Side-chain substitutions in a minibinder against ribose-5-phosphate isomerase

The target is ribose-5-phosphate isomerase, an enzyme that interconverts ribose 5-phosphate and ribulose 5-phosphate. The site spans two strands, adjoining loops and flanking helices, with hydrophobic side chains set among charged ones.

Target sequence: MLTPASNSNLSIIFIGADHGGFHLKEKLKKWLKEFANEIVDCGAFDLDPTDDYPLFAAKVAQNVVSEKNSLGILLCRSGGGMTIAANKIKGIRAVEVFSEKTAAHAREHNHANVITLGADYLNFDETKIIIKAFINSVPSEDERHLRRIKQIEQLE

Starting binder, 67 residues: MSPEERERKEELFEEFYERARARGLSEEAAERFVEYLRSLLYTQPLAKLREAAEAQLRRLVEKLRRQ

All structures here are computational predictions, and every outcome comes from scoring their interfaces, not from measurement.

The binder presents mainly its second helix and the following loop, with Arg6 reaching in from the first helix. Each candidate is compared with the template, the best design so far, which is initially the starting sequence. Substitutions always refer to the binder.

1. Together, p.Ser39Trp and p.Thr43His are expected to reduce affinity sharply. In the template, Ser39 of the second helix lies against target Cys42 and hydrogen-bonds through its backbone to target Asn63, which the loop residue Thr43 also touches. The candidate has no reliable docking position. Two added rings may crowd this patch, though their effects cannot be separated.

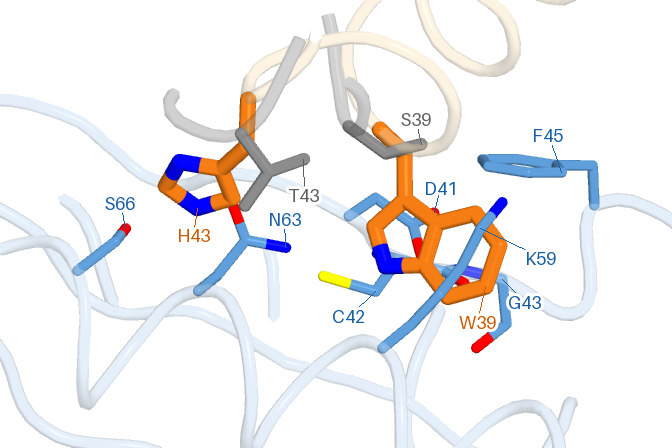
Substitutions p.Ser39Trp and p.Thr43His overlaid on the template pose near target Cys42 and Asn63, with old side chains gray, new ones orange and target residues blue. Throughout, dashed lines are the polar contacts of just the one model drawn; the text counts only contacts that most of the models share.

2. With p.Ser39Phe and p.Tyr42Ser, the modelled interface deteriorates severely. The binder's loop residue Tyr42 rests on target Ile12, Phe14, Glu38 and Glu67 and hydrogen-bonds to that glutamate at 38. Serine could cover little of this surface, while phenylalanine adds bulk at 39. Either might explain why the binder cannot be placed confidently.

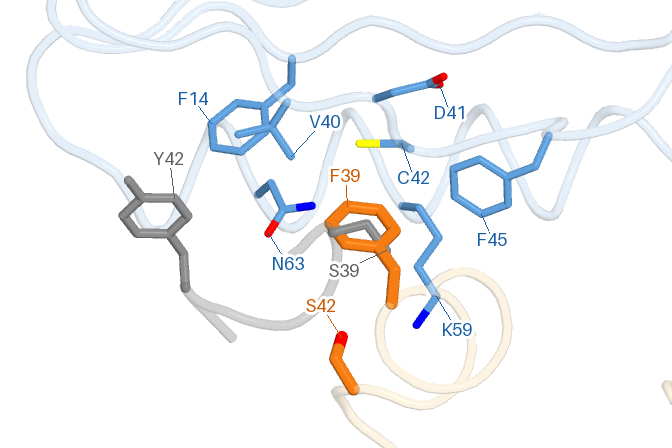
Substitutions p.Ser39Phe and p.Tyr42Ser near target Phe14, Val40, Cys42 and Asn63.

3. The single substitution p.Thr43Gln is far inferior by the score. Threonine's contact with target Asn63 gives way to an uncertain pose. A compact, branched residue may suit this loop better than the longer glutamine or the histidine tried earlier.

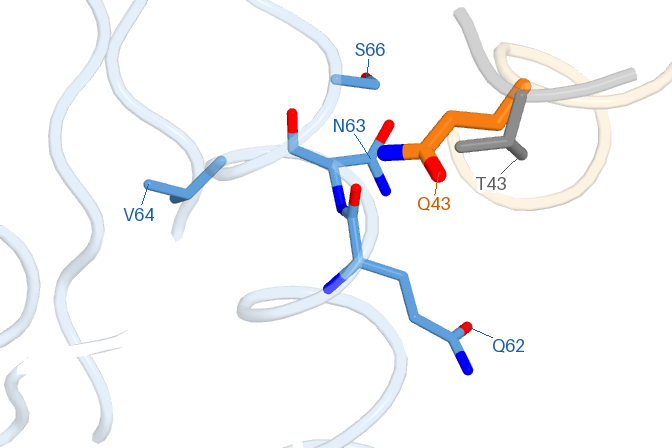
Substitution p.Thr43Gln overlaid on the template pose beside target Gln62, Asn63 and Ser66.

4. Combining p.Glu7Arg and p.Tyr42Phe makes the modelled interaction stronger. Position 7, in the first helix, has no steady target contact with either side chain. Phe42 keeps target Ile12, Phe14 and Glu67, gives up the contacts with Glu38 and gains Val40. A nonpolar ring plausibly suits these mostly hydrophobic neighbours, although Arg7 may contribute too. Binder Glu10 now lies near the like-charged target Glu38. Both substitutions enter the template.

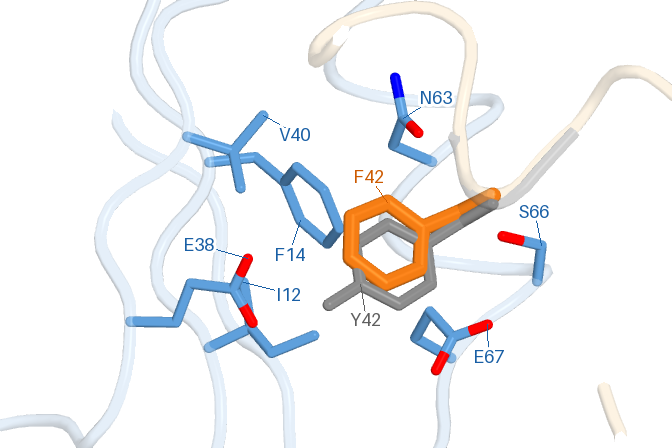
Substitution p.Tyr42Phe among target Ile12, Phe14, Glu38, Val40 and Glu67.

5. After p.Arg32Leu, the modelled interaction gets much weaker. From the second helix, Arg32 forms a salt bridge with target Glu26 and a hydrogen bond to the backbone of target Phe45, despite the nearby positive charge of target Lys29. Leucine can supply neither bond, which probably explains the loss of a dependable pose.

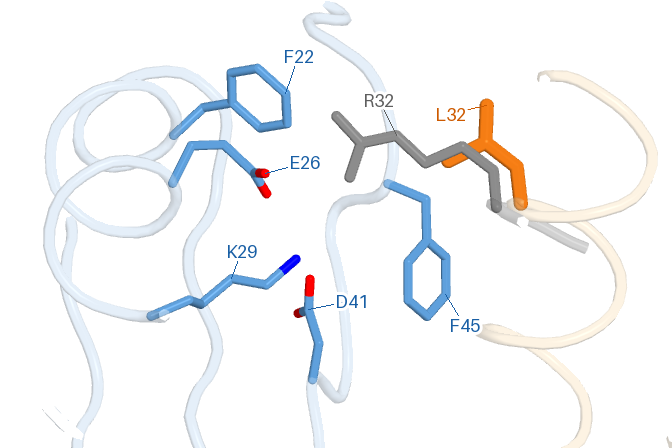
Substitution p.Arg32Leu near target Glu26, Lys29 and Phe45.

6. The pair p.Arg32Gln and p.Ser39Asn is expected to reduce affinity greatly. Glutamine can donate hydrogen bonds but lacks arginine's reach and charge for target Glu26, and asparagine enlarges the residue against target Cys42. No trustworthy arrangement emerges, and either change could be responsible.

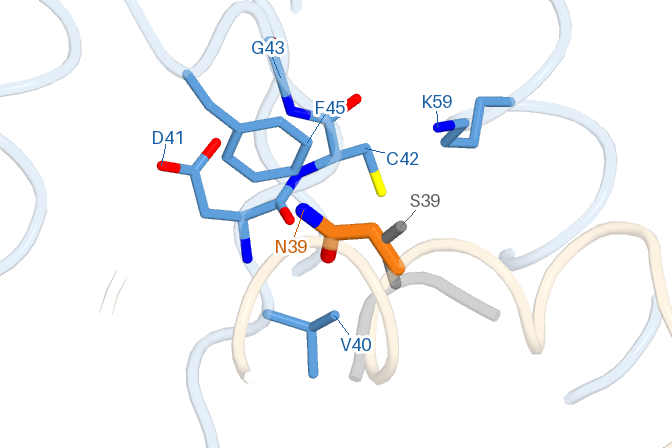
Substitution p.Ser39Asn overlaid on the template pose near target Val40, Asp41 and Cys42.

7. A candidate carrying p.Arg32Met and p.Phe42Gln is markedly inferior by the score. Methionine is long and flexible but cannot form the bridge to target Glu26. Glutamine puts a polar amide where a ring covered target Ile12, Phe14 and Val40. With both contact points altered, the docking is unresolved.

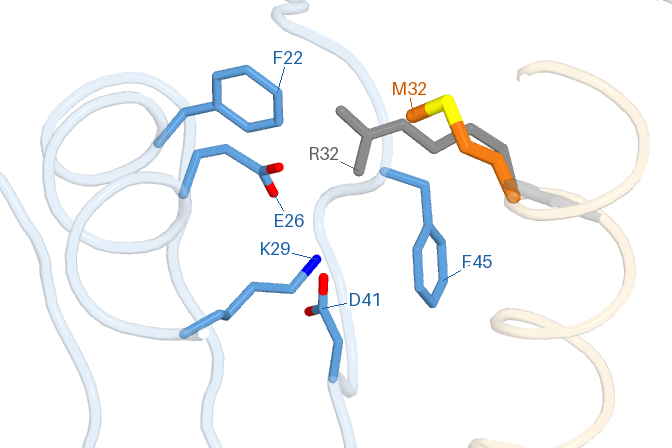
Substitution p.Arg32Met overlaid on the template pose near target Glu26, Lys29 and Phe45.

8. With p.Phe13Leu and p.Lys48Glu, the modelled interface improves. Neither position, in the first and third helices respectively, touches the target consistently before or after. Binder Arg38 even loses its salt bridge to target Glu38, and Thr43 its contact with target Asn63. The contacts do not explain the gain, which might come from the binder's own packing or charge. Both substitutions are carried forward.

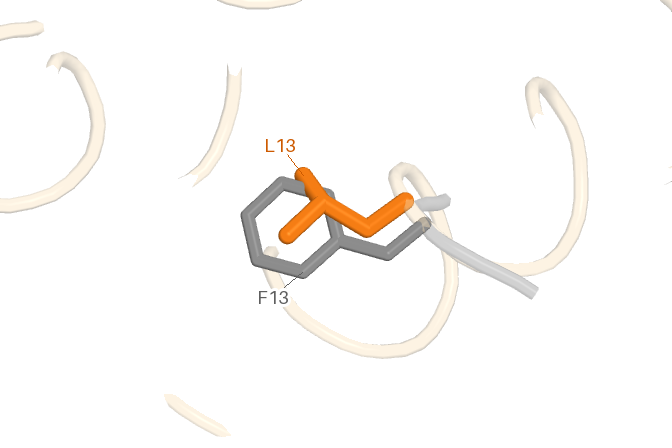
Substitution p.Phe13Leu, with no target residue close enough to draw.

9. Introducing p.Glu35Ala and p.Arg38Ile leaves the modelled interaction far weaker, without a credible pose. Both positions lie in the second helix. Glu35 pairs with target Lys29 and leans on Phe45, though it sits near the like-charged Asp41, whereas Arg38 now only grazes target Glu38 and Val40. Losing the Glu35 bridge is a plausible cause, but isoleucine, a poorer helix former than arginine, may share the blame.

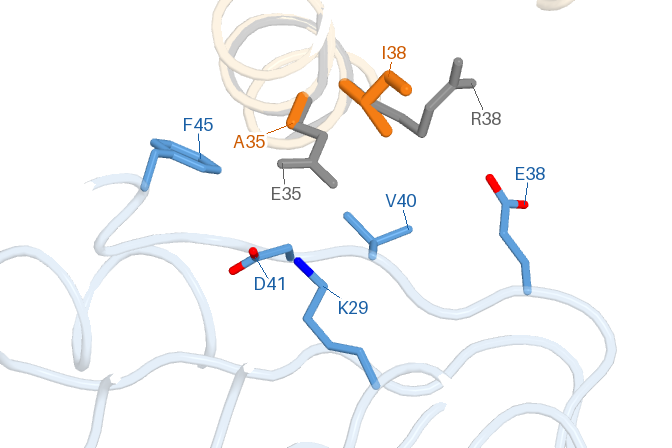
Substitutions p.Glu35Ala and p.Arg38Ile near target Lys29, Glu38, Val40 and Phe45.

10. The modelled interface deteriorates badly with p.Glu35Asp and p.Leu40Val. Aspartate keeps the charge but, one carbon shorter, may not reach target Lys29 as well. Leu40, also in the second helix, merely brushes target Lys59. Both replacements are less at home in a helix, offering another possible reason for the uncertain placement.

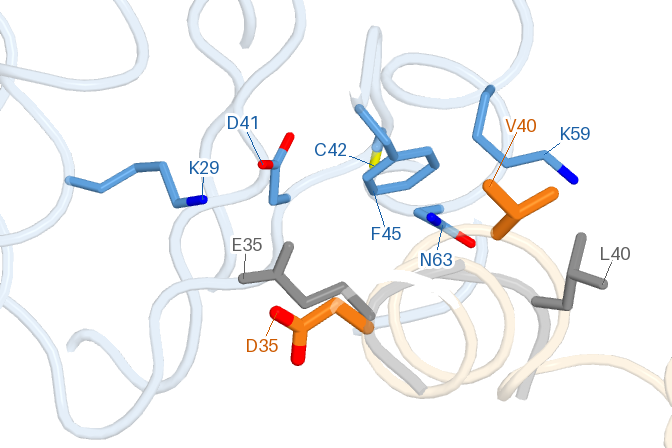
Substitutions p.Glu35Asp and p.Leu40Val overlaid on the template pose near target Lys29, Phe45 and Lys59.

11. Pairing p.Ser39Glu with p.Phe42Gln is expected to reduce affinity steeply. The first puts a larger, acidic residue beside target Cys42, whose neighbour Asp41 is also acidic, and the second removes the ring from the hydrophobic strand surface. The pose is too doubtful to show which matters more.

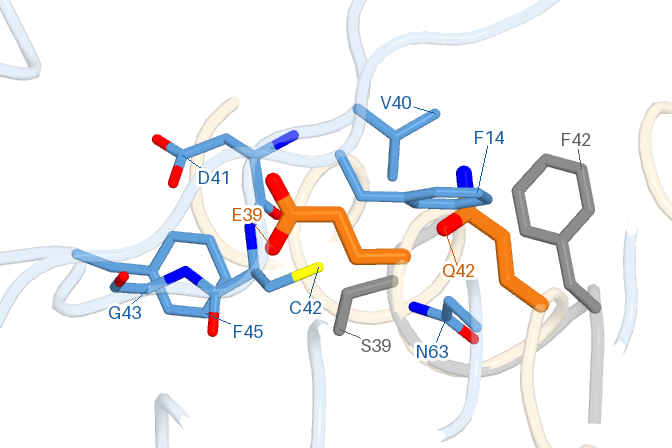
Substitutions p.Ser39Glu and p.Phe42Gln overlaid on the template pose near target Phe14, Val40, Asp41 and Cys42.

12. Under p.Phe16Met, the modelled interaction is essentially unchanged. Neither hydrophobic side chain at this first-helix position makes lasting contact with the target. Binder Arg38 settles against target Val40 without evident benefit, and the template keeps Phe16.

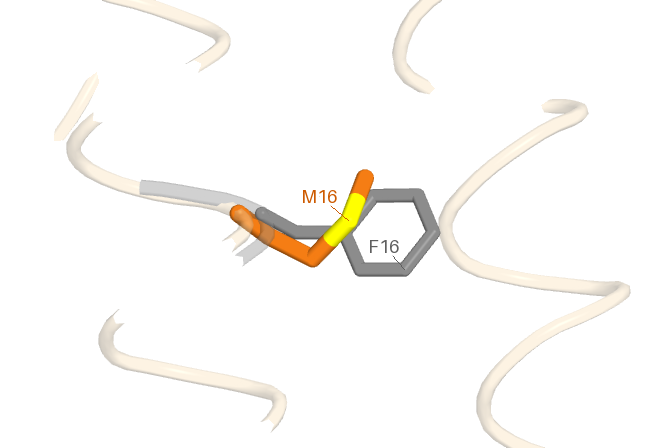
Substitution p.Phe16Met, with no target residue within drawing range.

13. The combination of p.Arg6Asn and p.Tyr36Phe is greatly inferior by the score, and its position on the target is unclear. Arg6 bridges to target Glu38, which neutral asparagine cannot do. Tyr36, in the second helix, lies against target Phe45, and phenylalanine retains its ring but not its hydroxyl. Losing the charge looks the bigger change, but neither is tested alone.

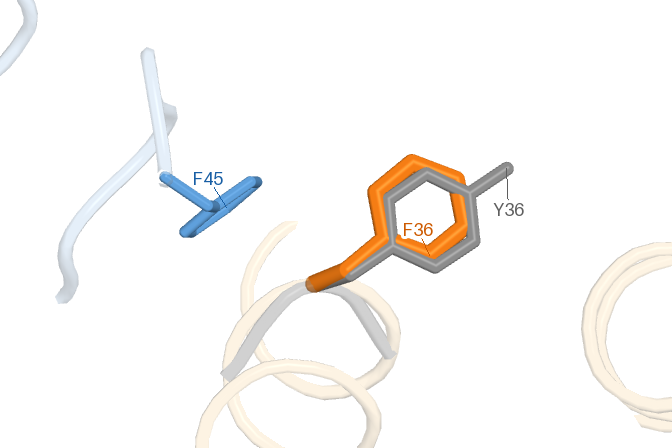
Substitution p.Tyr36Phe overlaid on the template pose beside target Phe45.

14. On its own, p.Leu41Met is expected to enhance affinity. This second-helix position has no persistent target contact as either residue. Elsewhere, binder Arg38 comes to rest on target Val40, and Arg32 approaches the like-charged target Lys25. The Val40 contact also appears in candidate 12 without a gain, so the contacts offer no clear explanation. Met41 joins the template.

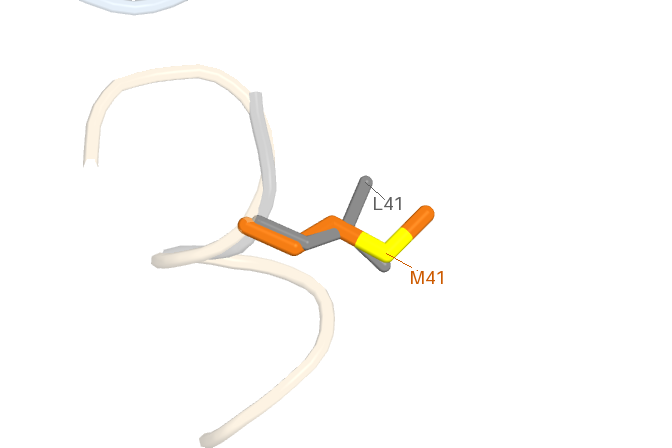
Substitution p.Leu41Met, with no target residue near enough to show.

15. With p.Ser39Asn alone, the modelled interaction gets much weaker. Serine's fit against target Cys42 and its backbone bond to Asn63 give way to an unreliable pose. Since even this modest polar replacement suffices, and every candidate with a larger residue here fares poorly, space is probably tight.

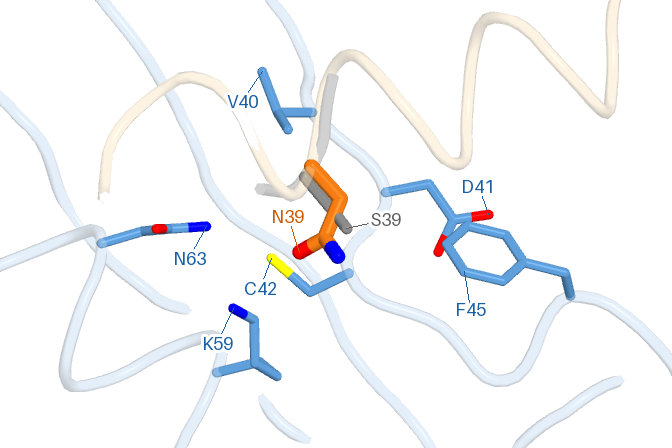
Substitution p.Ser39Asn near target Asp41, Cys42 and Asn63.

16. For p.Glu35Val with p.Phe42Lys, the modelled interface deteriorates drastically. Valine cannot pair with target Lys29, and lysine brings a charge to the patch around target Ile12, Phe14 and Val40. Either could account for the lack of a convincing complex.

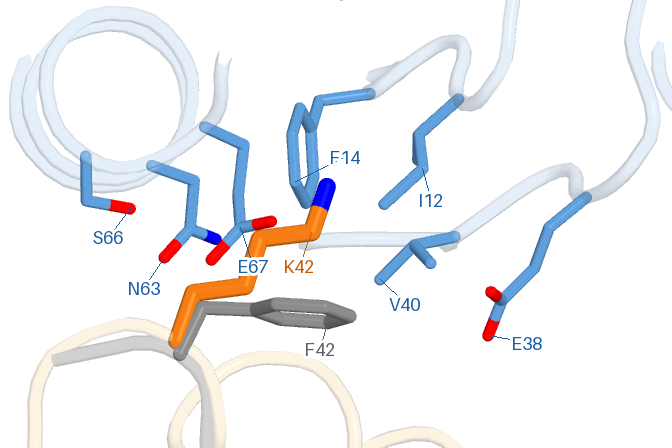
Substitution p.Phe42Lys overlaid on the template pose among target Ile12, Phe14, Val40 and Glu67.

17. By itself, p.Phe42Arg is expected to reduce affinity substantially. Target Glu38 and Glu67 might seem inviting partners for arginine, yet no well-defined pose results. Together with the serine, glutamine and lysine candidates, this suggests that covering the hydrophobic patch matters more than matching the charges at its rim.

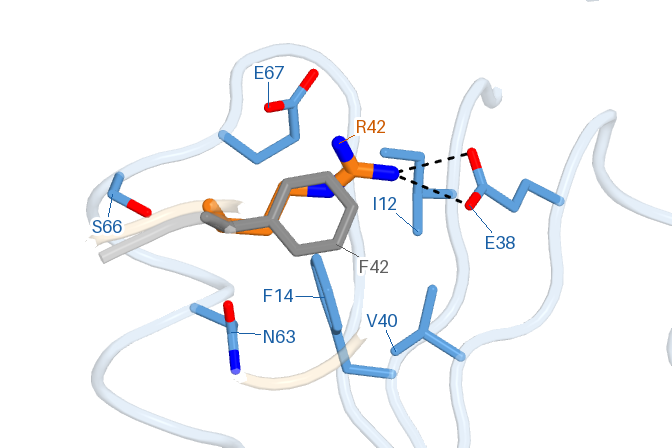
Substitution p.Phe42Arg near target Ile12, Phe14, Glu38, Val40 and Glu67.

18. The p.Glu35Tyr candidate is inferior by the score. Tyrosine still lies against target Phe45 and removes the like-charge pairing with Asp41, but the bridge to Lys29 is gone. Binder Arg32 also loses its bridge to target Glu26, along with its proximity to Lys25 and Lys29. The ring may preserve enough packing to limit the damage, while glutamate seems to support both salt bridges.

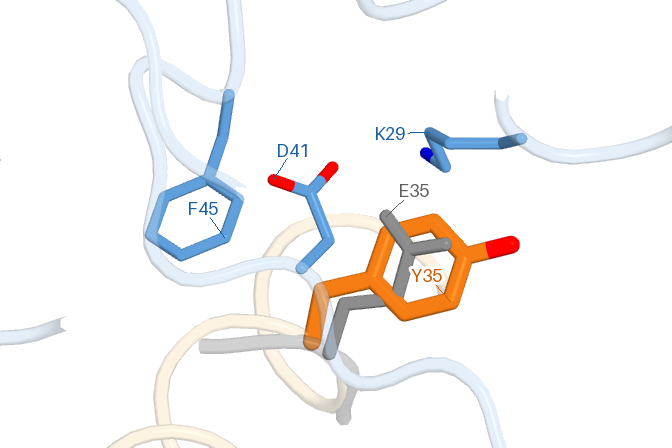
Substitution p.Glu35Tyr near target Lys29, Asp41 and Phe45.

The best design is candidate 14, carrying p.Glu7Arg, p.Phe13Leu, p.Leu41Met, p.Tyr42Phe and p.Lys48Glu. It is far superior to the start by the score, and its interface is predicted with confidence.

Final binder sequence: MSPEERRRKEELLEEFYERARARGLSEEAAERFVEYLRSLMFTQPLAELREAAEAQLRRLVEKLRRQ

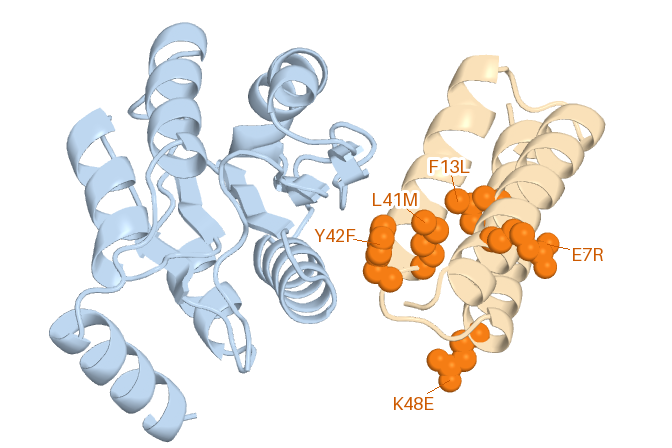
The final complex, with the target pale blue, the binder pale orange and side chains that differ from the start as orange spheres.

Against this target, the predictions favor an aromatic ring at binder position 42, phenylalanine in the best design, covering target Ile12, Phe14 and Val40. They favor Arg32 reaching target Glu26 and the Phe45 backbone, and Glu35 pairing with target Lys29, with both joining Tyr36 around target Phe45. Position 39 appears to need a small side chain against target Cys42, and position 43 a compact one such as threonine, which in the final model touches target Gln62. Arg6 and Arg38 both bridge to target Glu38 in that model, although neither is tested alone and the Arg38 bridge comes and goes.

The predictions argue against enlarging residues 39 or 43, placing polar or charged side chains at 42 in place of the ring, and removing the charge at 32 or 35. Positions without steady target contact are worth exploring, since four of the five retained substitutions lie there, though only Met41 has a predicted benefit shown in isolation.